The starting design is a 120-residue nanobody modelled against a rhamnosyl transferase from Paenibacillus, with all three CDRs and part of the framework touching the target. Every structure and every change in binding described here comes from computational prediction, not from laboratory measurement.

Target sequence: MSKRIVIESNFNTFGFSPHRLTRPWLENRIQIFREFTLKSLLVQTNQDFMAIFKVVPETEKMINEILAKYPRLPKNIMFVTHQEGMERIKTYAGSCENLYLVRMESDDMYHKSYIQQLHDHRPKPGTLVLINQNGYAYDSIHGEMVPMFRKSPPYYVFLYKTSEFTSGYRIKLPGRATHGNVIELPHEILTPRNFVEVIHRYNSIPRTLPVRGRLSKEEQKKVLKEFMG

Starting nanobody: QVQLVESGGGLVQAGGSLRLSCAASGFSFSDSEMAWYRQAPGKQRELVAAIESNGSTYYADFVKGRFTISRGNAKNTVYLQMNSLSVEDTAVYYCATGIAPFGLEVKKYWGQGTQVTVSS

Residues are numbered sequentially along each chain, not by an antibody scheme. The phenyl ring of target F16, on a loop, sits among nanobody residues A35, Y37, L47, A96 and K108, while nanobody E33 hydrogen-bonds to its backbone. In CDR3, F102 lies against the target strand residues E8, L101, V102, R103, Y156 and F158, and the backbone of nanobody G103 hydrogen-bonds to target E8 and R170. Each variant is built on the best design so far, called the baseline, and compared with it.

A35→Y is predicted to bind far more weakly than the starting baseline. This CDR1 alanine lies against target F16, whereas the tyrosine variant cannot be placed on the target with confidence. A plausible inference is that the large ring takes up space that target F16 needs. Alanine stays.

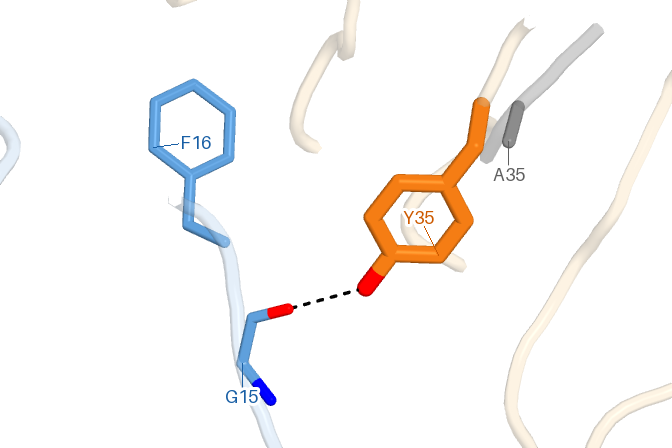
A35→Y is shown with target G15 and F16, with the old side chain in gray, the new one in orange and target residues in blue. Only one of the repeated predictions is pictured each time, with dashes for its possible hydrogen bonds; a bond that most other predictions lack is treated as absent in the text.

For G26→W, the predicted effect on binding is neutral. The CDR1 glycine only grazes target G175 and R176, and tryptophan makes no consistent contact. Its large aromatic surface apparently finds no partner at this edge of the interface, and the mutation is not kept.

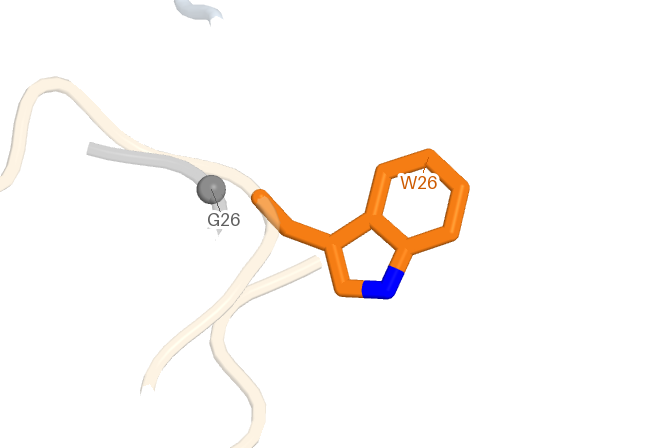
G26→W is shown with no target residue close enough to be drawn.

Judged against the baseline, the E52→Y variant's modelled hold on the target is neither firmer nor looser. In CDR2, glutamate forms a salt bridge with target R20 and a hydrogen bond with target S204. Tyrosine merely brushes target S17, which loses its contact with nanobody Y58. The glutamate's polar bonds therefore seem to contribute little in this design. The baseline is unchanged.

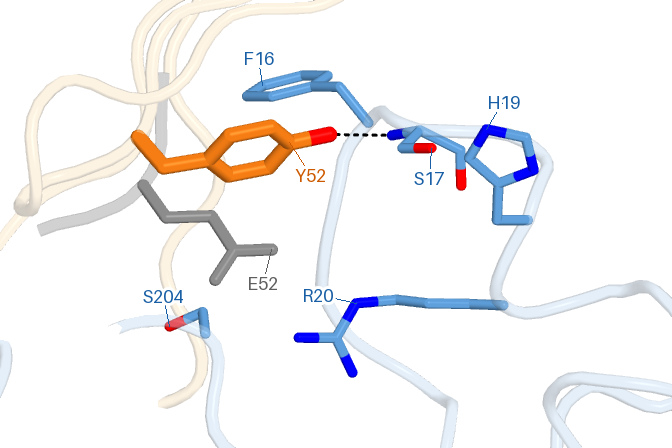
E52→Y is shown with target F16, S17, H19, R20 and S204.

With E105→L, computed binding is far weaker than the baseline's. The CDR3 glutamate rests against H82 in a target helix, but the leucine variant yields no reliable binding arrangement. That contact alone does not explain so large a loss. The mutation is dropped.

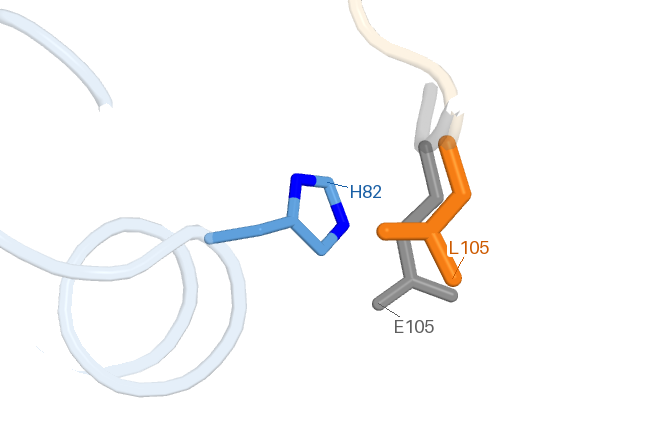
E105→L is shown with target H82.

For G98→E, the predicted binding outlook is strongly positive. Glycine at this CDR3 position hardly reaches target F14 and F16, while glutamate lies along target G15 and F16 and hydrogen-bonds to the G15 backbone. The nanobody also shifts: its P101 gains a backbone-to-backbone hydrogen bond with target L173, and its F102 meets target R170 and K172 while leaving E8. Nanobody E52 loses its bond to target S204, and nanobody A100 loses contact with target F14. The gain probably comes from filling a gap beside the target loop with a side chain that can also bond to it, although the shift may contribute. G98→E enters the baseline.

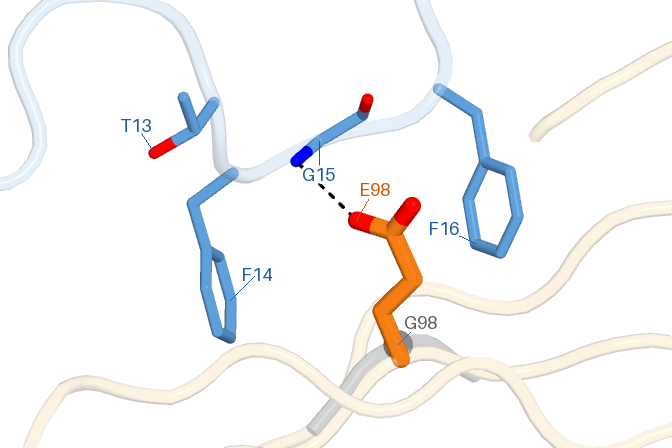
G98→E is shown with target T13, F14, G15 and F16.

Against this new baseline, the E33→M variant's predicted hold is looser. Methionine keeps the CDR1 glutamate's contacts with target G15 and F16 and adds target F14, but the hydrogen bond to the F16 backbone is gone. Extra nonpolar contact apparently does not make up for that bond, and glutamate is retained.

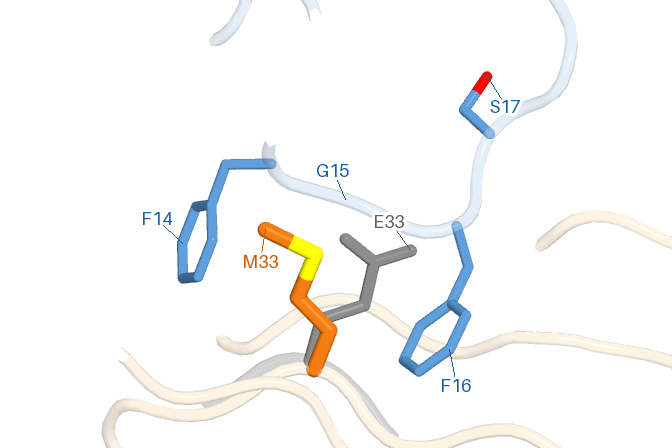
E33→M is shown with target F14, G15, F16 and S17.

N54→Q and the baseline are about equivalent in predicted binding. Either amide at this CDR2 position touches target I205. Elsewhere, nanobody S28 gains a backbone hydrogen bond with target R176 and a contact with target T178, and nanobody E52 regains its bond to target S204. These additions bring no clear benefit, so asparagine stays.

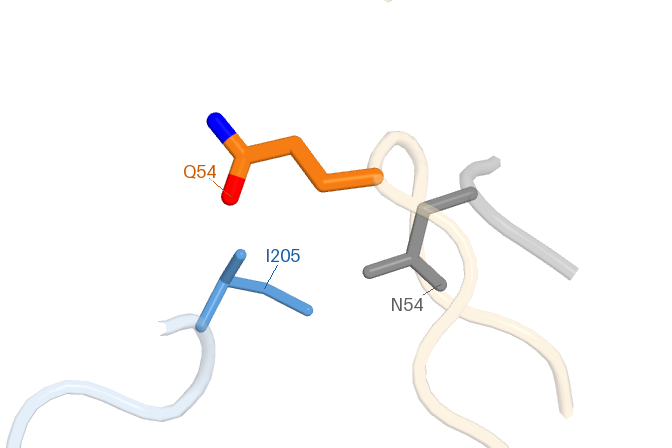
N54→Q is shown with target I205.

The computed binding outlook for A96→M is strongly negative. Methionine at the base of CDR3 still touches target F16, as alanine does, but nanobody Y37, L47 and K108 all lose contact with that residue. The longer side chain probably crowds the ring out of its pocket. The variant is set aside.

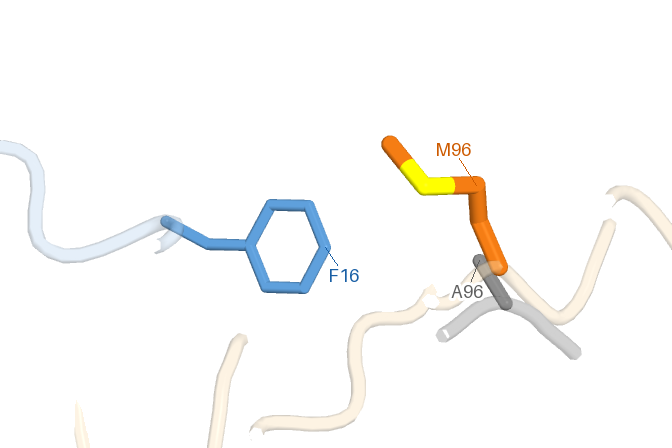
A96→M is shown with target F16.

Relative to the baseline, the A35→I variant's modelled grip is much looser. Both alanine and isoleucine contact target F16, so the contacts alone do not account for the drop. Together with the tyrosine result, it suggests that this wall of the pocket has room only for a small side chain. Alanine is again retained.

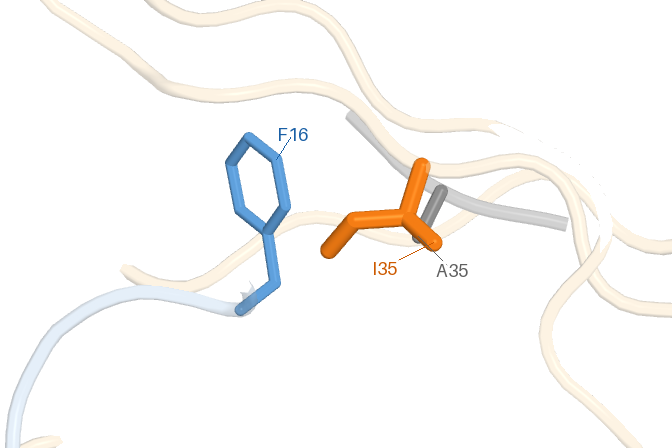
A35→I is shown with target F16.

S28→A is expected to bind about as well as the baseline. Alanine preserves the CDR1 serine's contact with target R176 and adds a hydrogen bond between the two backbones. The serine hydroxyl seems dispensable, but removing it offers no advantage, and the mutation is not carried forward.

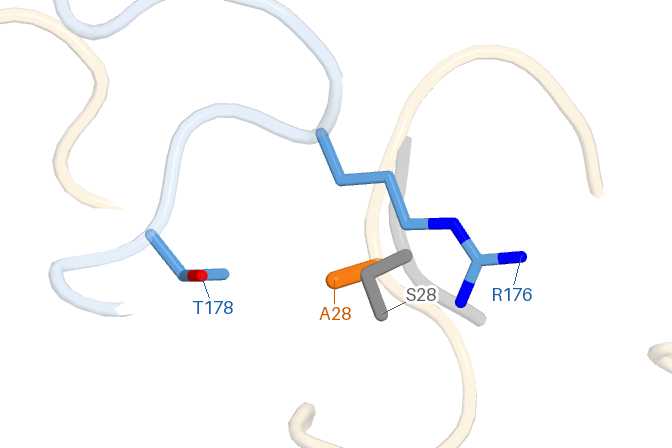
S28→A is shown with target R176 and T178.

For E98→A, the predicted effect on binding is strongly negative. Alanine still touches target F16 but loses both the packing and the hydrogen bond at target G15. The nanobody shifts, so that its P101 releases target L173 and its F102 trades target R170 and K172 for E8. Nanobody E33 gains a hydrogen bond to the target S17 backbone and a salt bridge with target R20, which do not compensate. This supports the inference that position 98 needs glutamate's reach and polar tip, and E98 stays.

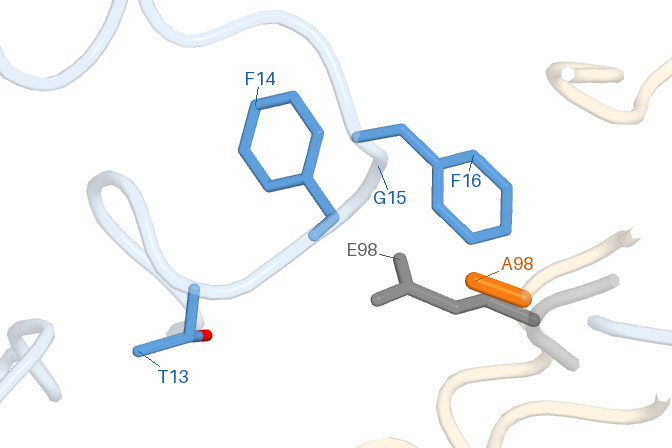
E98→A is shown with target T13, F14, G15 and F16.

Compared with the baseline, the E33→Q variant's computed hold is essentially unchanged. Glutamine keeps the contacts with target G15 and F16 and the hydrogen bond to the F16 backbone. Read alongside the methionine variant, this suggests that hydrogen bonding matters here more than negative charge. The baseline keeps glutamate.

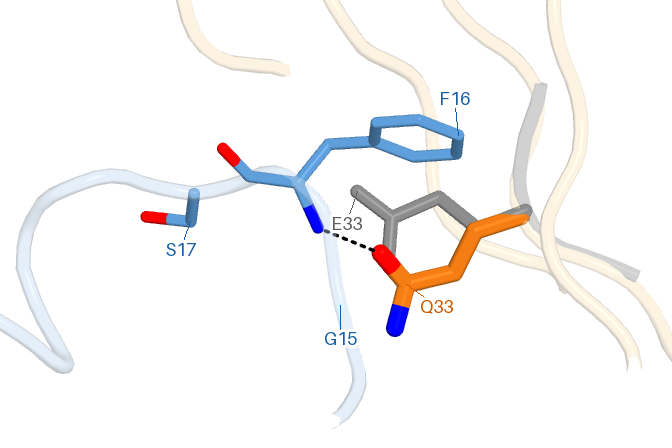
E33→Q is shown with target G15, F16 and S17.

E105→P is predicted to bind more strongly than the baseline. Proline rests against target H82 as glutamate does, and the contacts change elsewhere. In CDR2, E52 and N54 gain hydrogen bonds to target S204, and nanobody S56 meets target I205. Nanobody P101 loses its bond to target L173 and nanobody F102 leaves target R170 and K172, so those contacts appear nonessential. Since leucine at 105 fares poorly in the starting design, the benefit more plausibly comes from proline restricting the CDR3 backbone than from removal of the charge. E105→P joins G98→E in the baseline.

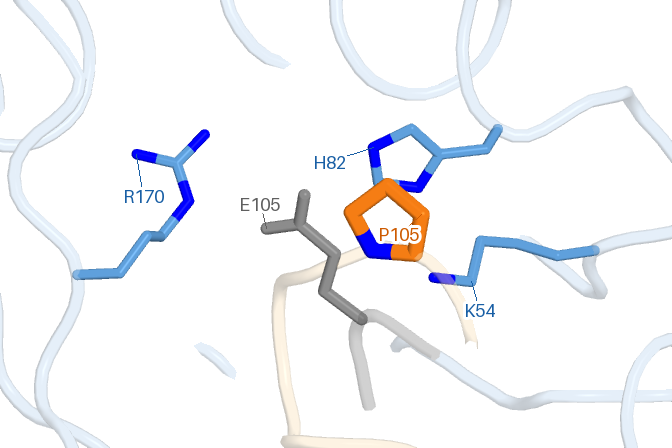
E105→P is shown with target K54, H82 and R170.

The modelled binding outlook for A100→T is strongly negative. In the current baseline this CDR3 alanine lies against target F14, and threonine does too, so the contacts leave the loss unexplained. A branched, polar side chain may fit poorly beside the aromatic ring or alter the shape of CDR3. Alanine stays.

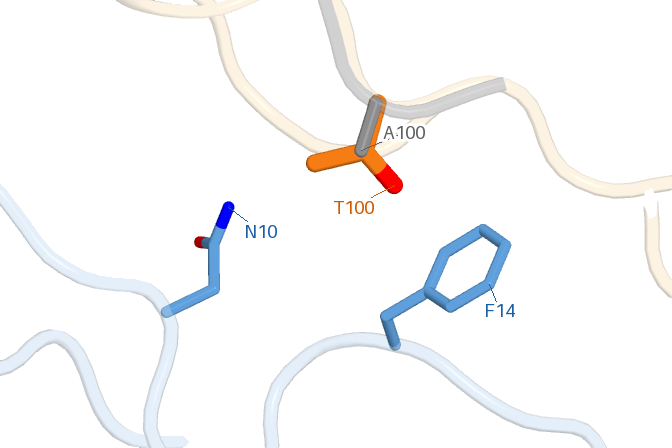
A100→T is shown with target N10 and F14.

Judged against the baseline, the P101→E variant's predicted hold is firmer. The CDR3 proline has no persistent contact with the target, whereas glutamate reaches target K172 and R176 and forms a salt bridge with the arginine. Further hydrogen bonds link the backbones of nanobody S28 and target G175, the nanobody L104 backbone and target K54, and nanobody Y109 and target R176. An acidic side chain probably suits this basic target loop and may help settle the neighbouring contacts. P101→E is carried forward.

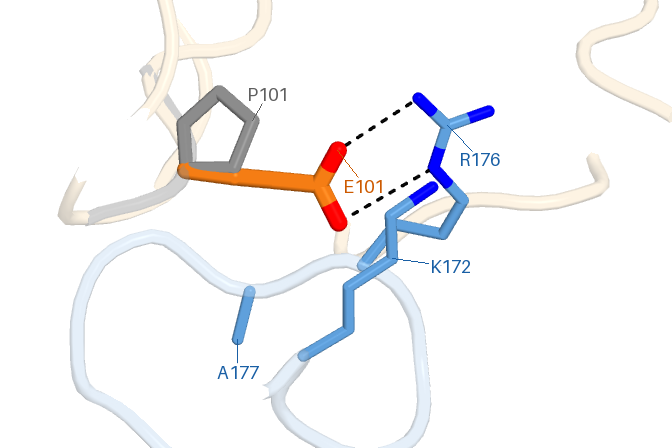
P101→E is shown with target K172, R176 and A177.

With Y58→N, predicted binding is weaker than the baseline's. The CDR2 tyrosine spans target S17, P18 and H19, which the shorter asparagine only skims, and nanobody D31 loses a hydrogen bond to target T178. The broad ring seems to supply packing that a small amide cannot. Tyrosine is retained.

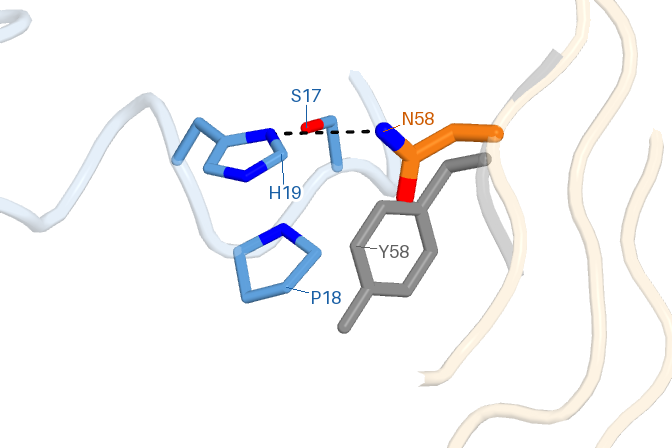
Y58→N is shown with target S17, P18 and H19.

The best design overall is G98→E/P101→E/E105→P, with all its mutations in CDR3. It is predicted to bind far better than the starting nanobody, and its interface is modelled with confidence.

Final nanobody: QVQLVESGGGLVQAGGSLRLSCAASGFSFSDSEMAWYRQAPGKQRELVAAIESNGSTYYADFVKGRFTISRGNAKNTVYLQMNSLSVEDTAVYYCATEIAEFGLPVKKYWGQGTQVTVSS

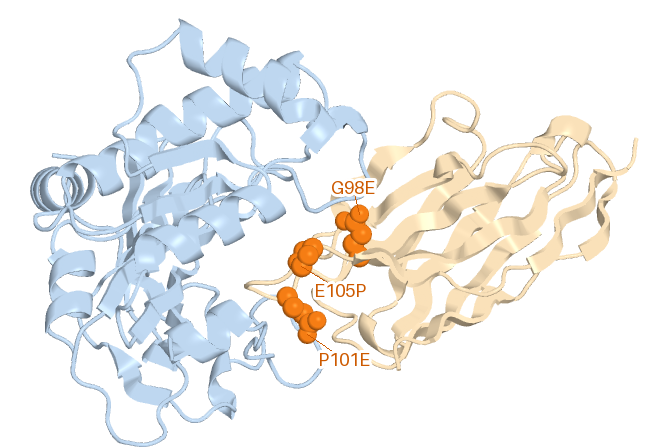
The final complex is shown with the target in pale blue, the nanobody in pale orange and the side chains that differ from the start as orange spheres.

The predictions favor a binder that makes room for target F16 and hydrogen-bonds to the backbone of its loop. That means small residues at nanobody positions 35 and 96, with Y37, L47, A50 and K108 completing the pocket, glutamate at 98, and glutamate or glutamine at 33. They also favor alanine at 100 beside target F14, glutamate at 101 facing target K172 and R176, proline at 105, and tyrosine at 58 across target S17 to H19. Nanobody F102 and G103 sit against the target's strands in both the starting and final models, although no variant tests them.

The changes to avoid are added bulk at nanobody positions 35, 96 and 100, loss of the side-chain hydrogen bonds at 33 or 98, leucine at 105, and a small amide in place of the ring at 58. The mutations tried at 26, 28, 52 and 54 make little predicted difference, even where they add contacts.